User: A phenylalanine in a loop marks the binding site on this target, alpha N-terminal protein methyltransferase 1 from Cryptosporidium.

The target sequence is: MMETDNGRILCRSEEIWEKQPSTNEGMLDGFIHIHEIDIDNSTYFIETLKKRLCMKKDELFEYGVDAGCGIGRVTPNLMKHCKKMDLNEPILKHLTVAKKNNPDCIELIHSKLQDFNPANGRYDFIWIQWALQYLSDDEFVDLLIRIRNSFDNCNETSANRTKRVVCIKDNADSYEDEVDPIDGSIIRTEESFLEIFKRANYKCILKMEQTFLPSSFKPIISFAIVPCE

The starting minibinder, 87 residues long, is: DLFEVFLEVLGLEYLLEIYEIVKEEYVEDVAREKGLDLDNPEDLAEAEEEAYNIFRLEVIKEIQKKYSDEEWMKIIRPVFEEQRAQQ

Modelled complex:
């Protein structure tokens, strides 16, 4: 496969959007609507998740991270639901733009997801959107284990941290994993995601397919997962 | 809710009335699949929410079948404009 998947297409839209913010309502009309659809789906997902976690409508997560945030396209929406937010991105140039676009974010974490190792108890909300395609299954499991360890080792005086959740949004192929023969990136099936969550000892508490995107898009699924134990 | 605005713009609001008729079946199917106890209020709320999301997805996909991607984007643009106007 020479061309990128729909997730990669949206990532390219993100770069165009960020470089030309003054033209959001003009030249990029098609990309603006796709962005709006994506953000609306994320908002609906997060609001549903809050209900599933027994959170009040206006209750915020204490501390989130946009992991693999790119240029920070979705970060403003996530910040509506978190008191504090960090940014993680392996490409320094993109991380610099993400901070410029999100000046109220607190820490910038310049690392690959394979090396992302959250401090114990720092986050109760981890968002990973279209950032897992370059991780092998083993690397993905290892990432989730490191995150779970950060949840498990937190101070018990923060017992309200039952809200500790990992949210993943990605393309989910209907039939089988697709591996790009050139760069090794992976479009996973929904079943592959669920098997990885099981290997990392997580329970999926919410799964929603994204709606309103053109039908030529591969399915995009959002998962909310929590440690089993 | 963007789905409700979508139905309003398309003149298909009656589908929400149809959902109320078939809701019990959707909820029972979710409960069976996920092992939820419908006598437990938290499980009932979860099953009801999931059932509605399944209905939303099915309706959107069924309507979408009749349109090309280009036609679909023309349909969706007014829906977002209407949602913003209602806020």
């Amino acid at each position: 496969m020479m061309e990128t998947d729909n997730g990669r297409i949206l990532c390219r839209s993100e770069e165009i959007w960020e470089k030309q913010p003054s033209t959001n309502e003009g030249m990029l009309d098609g990309f603006i609507h796709i962005h709006e659809i994506d953000i609306d789906n994320s908002t609906y997902f997060i609001e549903t998740l809050k209900k599933r976690l027994c959170m009040k409508k206006d209750e915020l997560f204490e501390y989130g991270v946009d992991a693999g945030c790119g240029i920070g396209r979705v970060t403003p929406n996530l910040m509506k639901h978190c008191k504090k937010m960090d940014l993680n991105e392996p490409i320094l140039k993109h991380l610099t733009v993400a901070k410029k676009n999100n000046p109220d974010c607190i820490e910038l974490i310049h690392s690959k997801l394979q090396d992302f190792n959250p401090a114990n108890g720092r986050y109760d909300f981890i968002w990973i959107q279209w950032a897992l395609q370059y991780l092998s299954d083993d690397e993905f499991v290892d990432l989730l284990i490191r995150i779970r360890n950060s949840f498990d080792n937190c101070n018990e005086t923060s017992a309200n941290r039952t809200k500790r959740v990992v949210c993943i949004k990605d393309n989910a192929d209907s039939y089988e994993d697709e591996v790009d023969p050139i760069d090794g990136s992976i479009i996973r099936t929904e079943e592959s995601f669920l098997e990885i969550f099981k290997r990392a000892n997580y329970k999926c508490i919410l799964k929603m397919e994204q709606t309103f995107l053109p039908s030529s898009f591969k399915p995009i699924i959002s998962f909310a997962i929590v440690p089993c134990e | 809710d963007l789905f409700e605005v979508f139905l309003e713009v398309l003149g298909l609001e009656y589908l929400l009335e149809i959902y109320e008729i078939v809701k019990e079946e959707y909820v029972e199917d979710v409960a069976r699949e996920k092992g939820l106890d419908l006598d437990n209020p938290e499980d009932l709320a979860e099953a009801e929410e999931e059932a509605y999301n399944i209905f939303r997805l099915e309706v959107i996909k069924e309507i979408q079948k009749k349109y090309s991607d280009e036609e679909w984007m023309k349909i969706i643009r007014p829906v977002f404009e209407e949602q913003r106007a209602q806020q």

How do they fit together?

Model: All structures here are computed, and each swap's effect is inferred from the predicted interface, not measured. That phenylalanine is the target's F212, surrounded by the binder's L2, F6, I60, W72 and I76. Binder helix 3 runs past target Y44 and R52, while helix 4 lies along target H33, E36 and I37. This design is our first baseline.

User: What do F80W and Q83F do together in helix 4?

Model: They are predicted to impair binding severely. In the baseline, F80 rests against target E36, I37 and D40, and Q83 only grazes D40. The variant cannot be placed reliably on the target. Two larger aromatic side chains may crowd this acidic patch, but neither swap can be blamed alone.

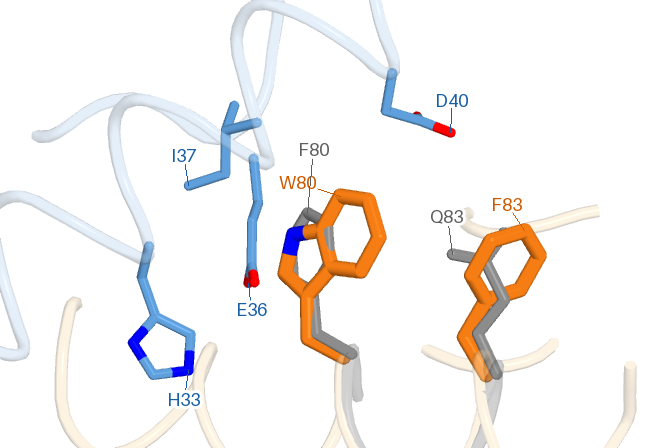
F80W and Q83F near target H33, E36, I37 and D40, with old side chains gray, new ones orange and target residues blue. Each close-up shows one of several predicted models, with close polar atoms joined by dashes; only those that persist from model to model count as bonds in the text.

User: And F80L by itself?

Model: This swap is predicted to improve binding. Leucine keeps the contacts with target E36 and I37 and trades D40 for H33. Elsewhere, binder F3 now meets target F212. A smaller, branched side chain probably fits this helical surface better than a ring beside an aspartate. F80L enters the baseline.

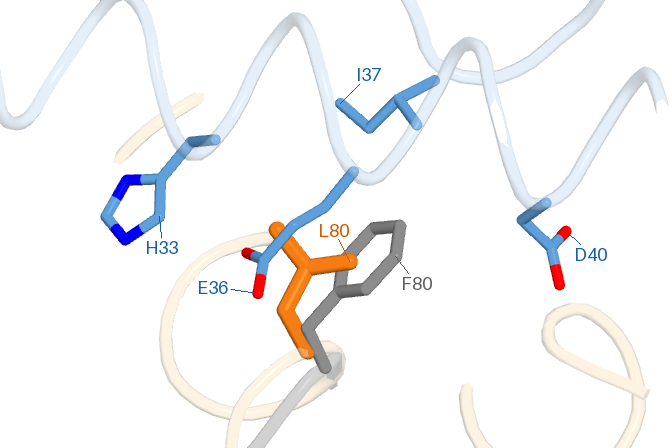
F80L beside target H33, E36, I37 and D40.

User: What about W72R, earlier in helix 4?

Model: It is expected to reduce affinity. Tryptophan lies against target F212 and hydrogen-bonds to its backbone, whereas arginine merely brushes F212, L213 and S215. Binder F3 and Q64 also lose their hold on that loop, despite new contacts for binder L2 elsewhere. Arginine apparently cannot replace a broad ring carrying a well-placed hydrogen-bond donor. W72 stays.

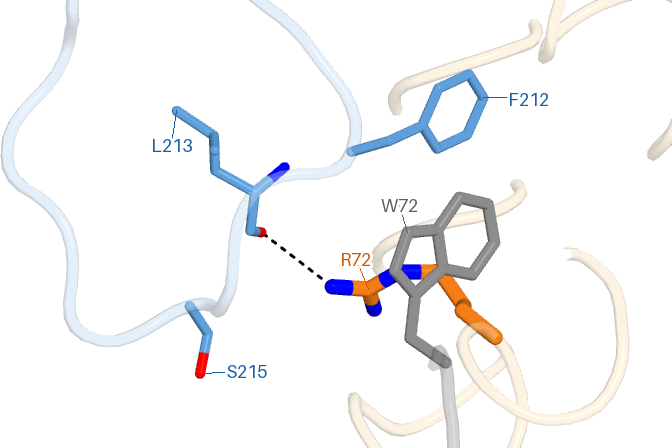
W72R near target F212, L213 and S215, with the old binder laid onto the new pose.

User: How does F3S in helix 1 fare?

Model: A large loss of affinity is expected. F3 sits against target F212 in the baseline, and with serine no dependable complex emerges. A small polar side chain probably leaves the nonpolar shell around F212 incomplete, so the baseline keeps F3.

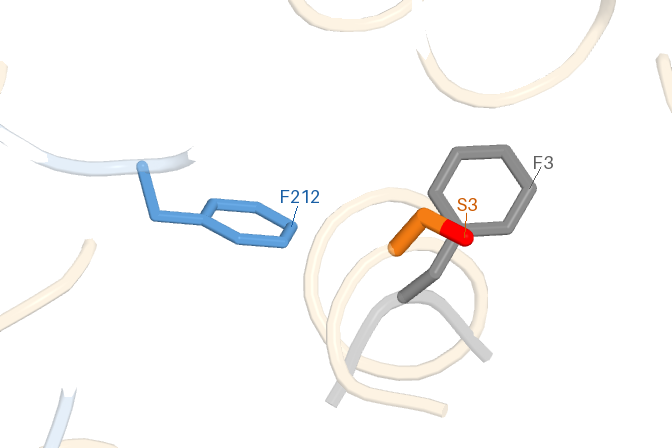
F3S and target F212, with the variant laid onto the earlier design's pose.

User: Suppose N53I in helix 3 is paired with R77K in helix 4?

Model: The pair is predicted to improve binding, and both swaps carry forward. I53 gives up asparagine's hydrogen bond to target Y44, but still touches that residue and also reaches M208. K77, like the arginine, forms a salt bridge with target D29 and leans on H33. Binder E50 gains a salt bridge to target R52, and binder R56 a hydrogen bond to target T211. Nonpolar packing at 53 is a plausible cause, though this variant cannot separate the swaps.

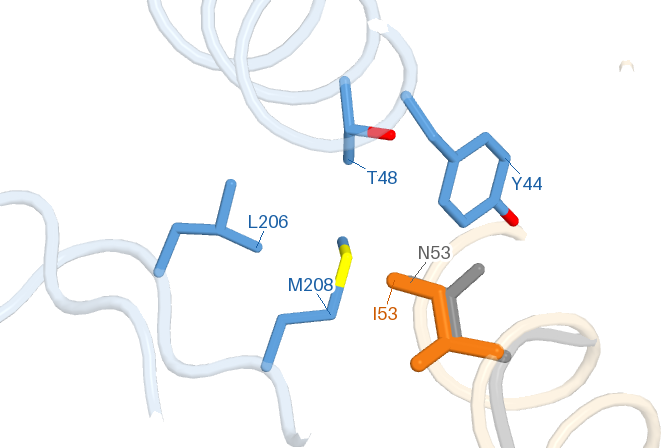
N53I among target Y44, T48, L206 and M208.

User: What happens with E49A in helix 3 plus R84M in helix 4?

Model: Binding is predicted to be greatly impaired. In the baseline, E49 touches target T48 and K51 and pairs with R52, while R84 pairs with target E36. The variant has no trustworthy placement and is dropped. Removing charge pairs at both ends of the interface may explain this, but each swap's share is unknown.

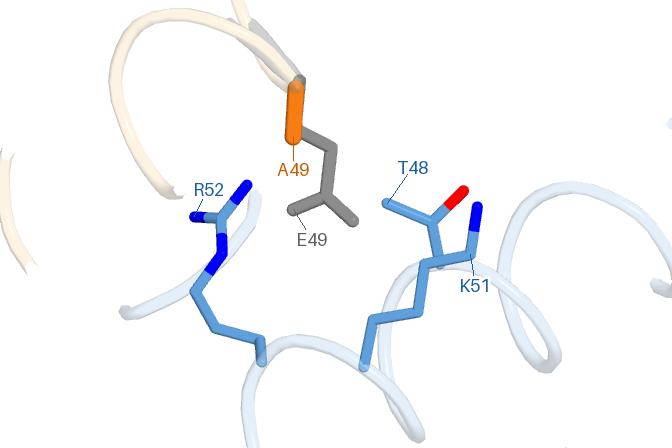
E49A near target T48, K51 and R52, with the variant laid onto the earlier design's pose.

User: And I53V?

Model: Valine is expected to reduce affinity. One carbon smaller, it keeps target M208 but loses Y44. Binder E49 also parts from target K51, and binder E50 from target R52. Isoleucine seems to have the reach to span both tyrosine and methionine, and it stays.

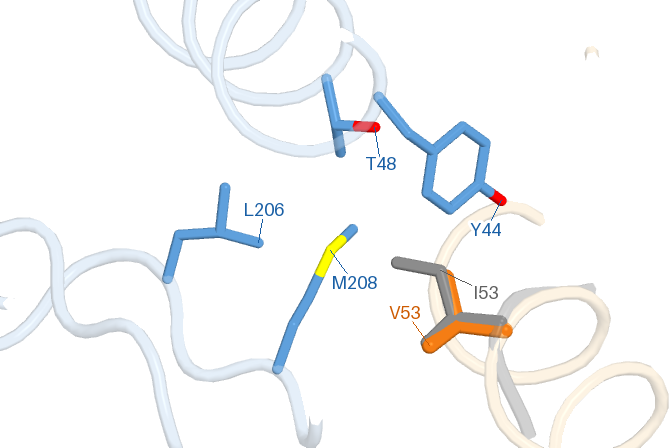
I53V among target Y44, T48, L206 and M208.

User: What does I60R do, further along helix 3?

Model: It is predicted to impair binding sharply. I60 nestles against target T211 and F212, and the arginine variant finds no convincing bound position. Burying a long, charged side chain beside that ring is probably costly. I60 is retained.

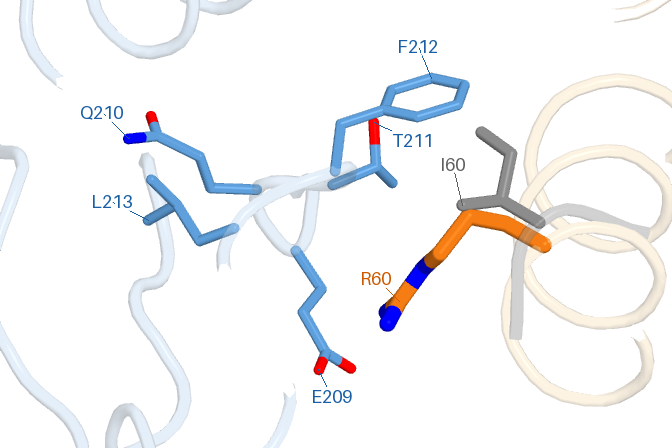
I60R beside target E209, Q210, T211, F212 and L213.

User: How about L80R with Q83H?

Model: Together they are expected to reduce affinity, so the baseline stands. R80 gains a hydrogen bond to target H33 and a salt bridge with E36, but loses leucine's contact with I37. Q83 hydrogen-bonds to target D40 in the current baseline, whereas H83 hardly reaches it. Binder I53 also slips off target Y44. The new polar contacts apparently do not repay such losses, though either swap could be responsible.

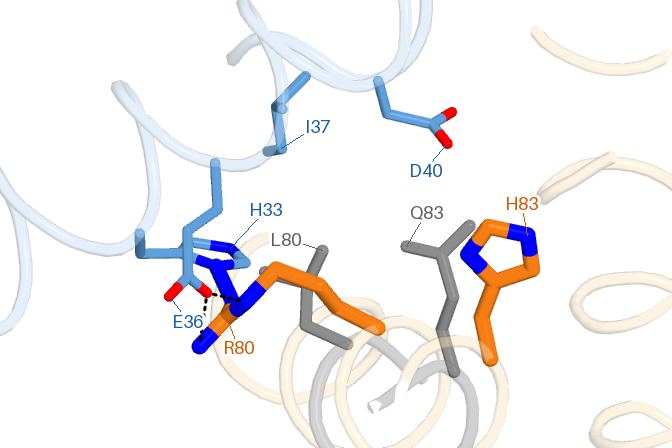
L80R and Q83H near target H33, E36, I37 and D40.

User: What if L80F restores the original residue?

Model: The reversal is predicted to impair binding. Phenylalanine again touches target D40 in place of H33, and binder Q83 loses its hydrogen bond to D40, although binder M73 picks up target I37. The ring may get in glutamine's way. Leucine, now favored in two backgrounds, remains.

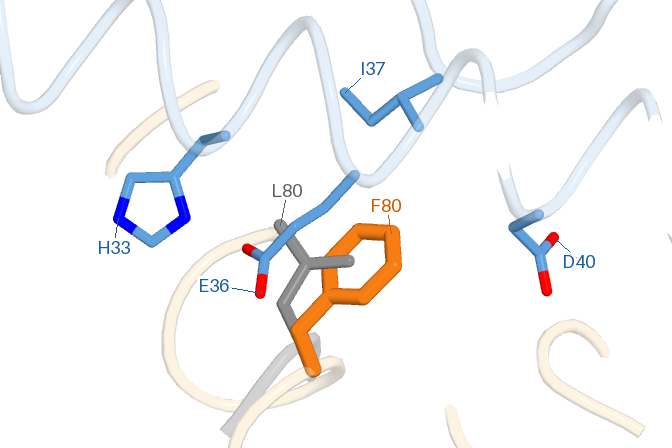
L80F beside target H33, E36, I37 and D40.

User: What comes of R56G in helix 3?

Model: Affinity is expected to fall steeply. R56 lies against target Y44 and hydrogen-bonds to T211, and with glycine the binder's placement becomes uncertain. Glycine removes the side chain behind those contacts and may also loosen the helix. R56 is kept.

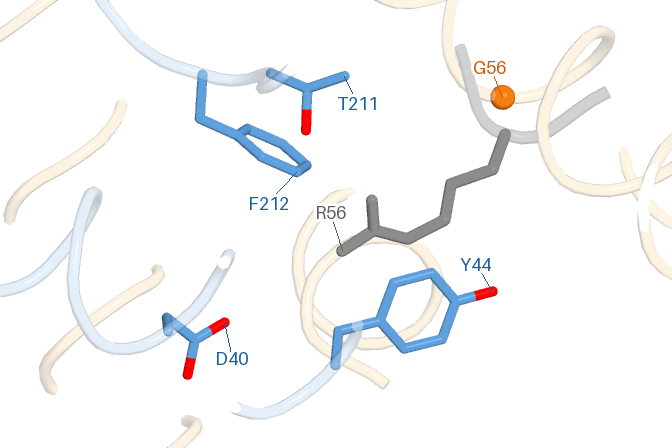
R56G near target D40, Y44, T211 and F212.

User: And L2R with F3L in helix 1?

Model: This variant is predicted to impair binding greatly and is set aside. R2 keeps leucine's contacts with target D40 and F212 and adds a salt bridge to D40. L3, however, makes no lasting contact where F3 met F212, and binder E49 and I53 lose target K51 and Y44, respectively. Given F3S, the missing ring is a reasonable suspect, but a charge beside F212 could also contribute.

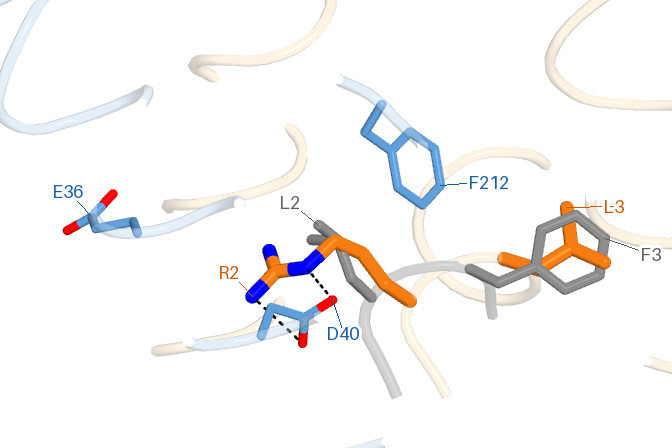
L2R and F3L near target E36, D40 and F212.

User: What about L2I together with L57S in helix 3?

Model: Predicted binding is essentially unchanged. I2 still touches target D40 and F212, and its backbone hydrogen-bonds to D40. S57 loses leucine's contact with target E209 and only skims T211, while binder Q83 loses its bond to target D40. Both positions may be tolerant, or gains and losses may cancel. Neither swap is adopted.

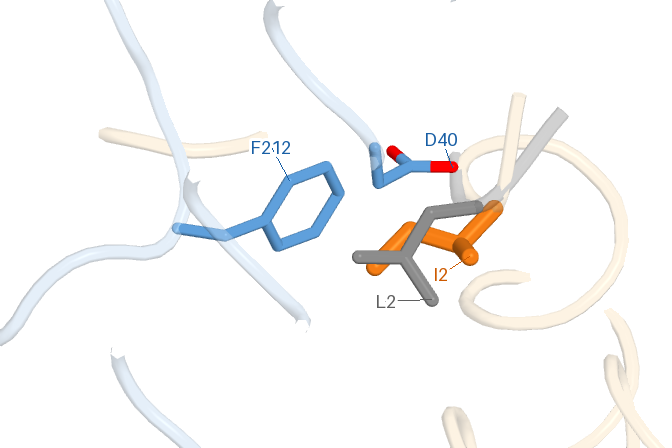
L2I beside target D40 and F212.

User: How does I60K turn out?

Model: Lysine is expected to reduce affinity drastically. Isoleucine's fit against target T211 and F212 gives way to a complex with no reliable arrangement. As with arginine, the likely problem is a positive charge in a nonpolar cluster. The baseline keeps I60.

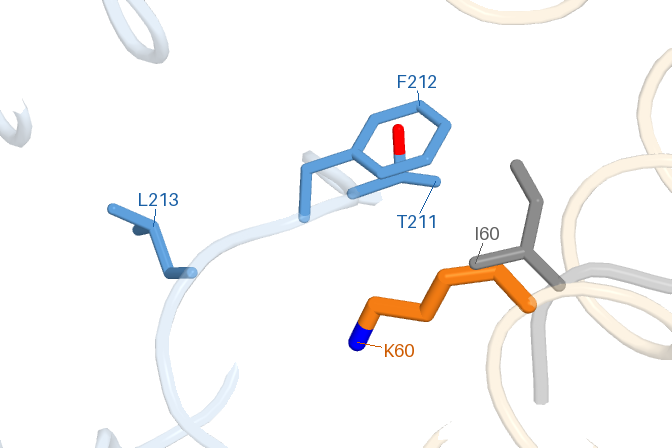
I60K beside target T211, F212 and L213.

User: And K77R, back to the starting residue?

Model: Expected affinity stays about level. Either side chain pairs with target D29 and rests on H33, so either positive residue seems to serve. Because this variant keeps I53, it points to N53I as the source of the earlier joint gain. K77 remains in the baseline.

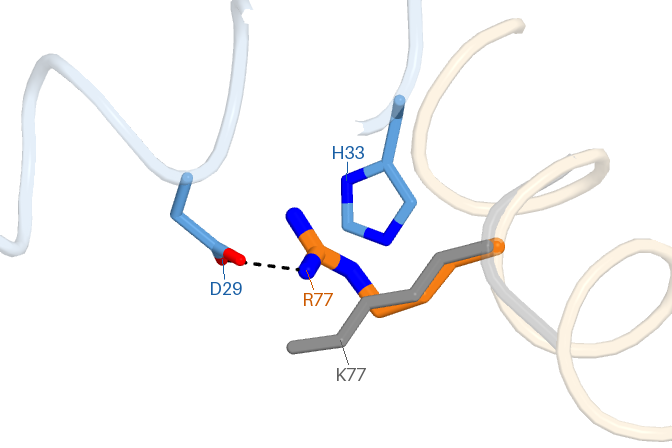
K77R near target D29 and H33.

User: What does E50D do in helix 3?

Model: It is expected to enhance affinity and joins the baseline. Glutamate and aspartate both form a salt bridge with target R52, so that contact does not explain the gain. The shorter side chain might hold its charge in place with less flexibility, but that is conjecture.

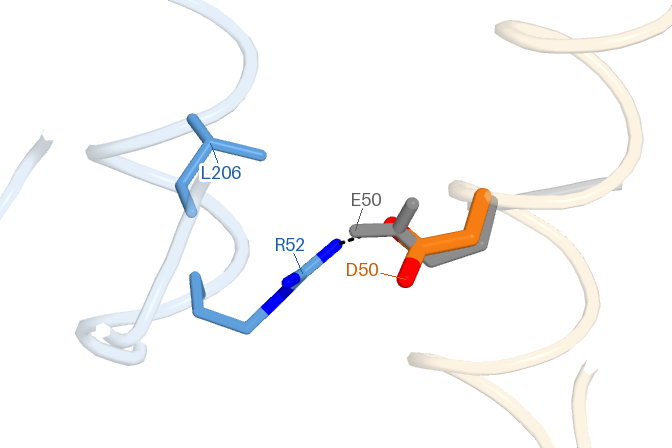
E50D near target R52 and L206.

User: What about R56S with E70S in helix 4?

Model: These swaps are predicted to impair binding severely, and neither is kept. By now R56 forms a salt bridge with target D40 as well as contacting Y44 and T211, whereas E70 has no consistent target partner. The variant cannot be positioned with confidence. Loss of R56 is the likelier cause, in line with R56G, though E70S is not tested alone.

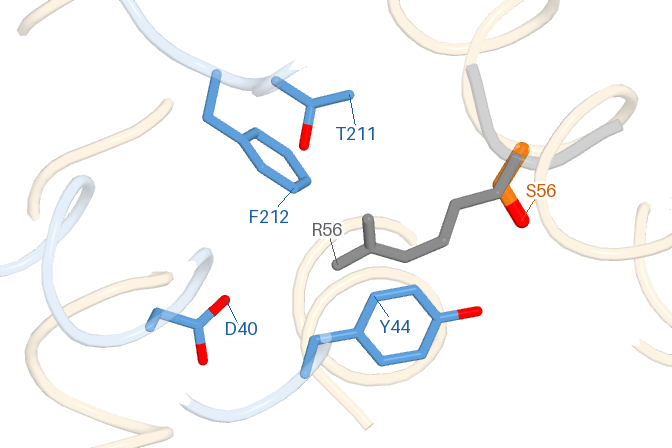
R56S near target D40, Y44, T211 and F212, with the variant laid onto the earlier design's pose.

User: Which design comes out best overall?

Model: The one carrying E50D, N53I, R77K and F80L. It is predicted to bind far better than the starting design, with a confidently modelled interface.

Its sequence is: DLFEVFLEVLGLEYLLEIYEIVKEEYVEDVAREKGLDLDNPEDLAEAEEDAYIIFRLEVIKEIQKKYSDEEWMKIIKPVLEEQRAQQ

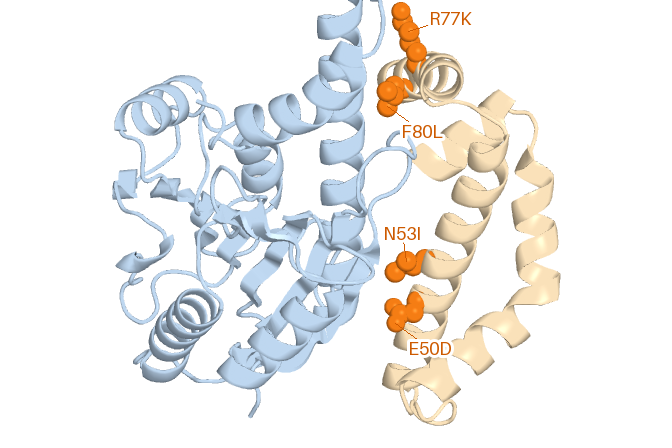
The final complex, with the target pale blue, the binder pale orange and side chains that differ from the start as orange spheres.

User: So what does this target want from a binder?

Model: The predictions favor a nonpolar shell around target F212, with aromatic F3 and W72 and aliphatic I60, supported by binder L2, F6 and I76. Binder W72, Q64 and D69 add hydrogen bonds to that loop's backbone. Nearby, size matters: isoleucine at 53 spans target Y44 and M208 better than valine, and leucine at 80 suits target H33, E36 and I37 better than phenylalanine.

Around that core they favor complementary charges: acidic binder residues facing target R52, with aspartate at 50, arginine at 56 reaching target D40, Y44 and T211, and lysine or arginine at 77 for target D29. Binder E49, Q83 and R84 also make polar contacts that seem worth keeping, though each is changed only alongside another swap. The changes to avoid are positive charge at binder positions 60 or 72, loss of the ring at 3, a tiny side chain at 56 and extra bulk at 80.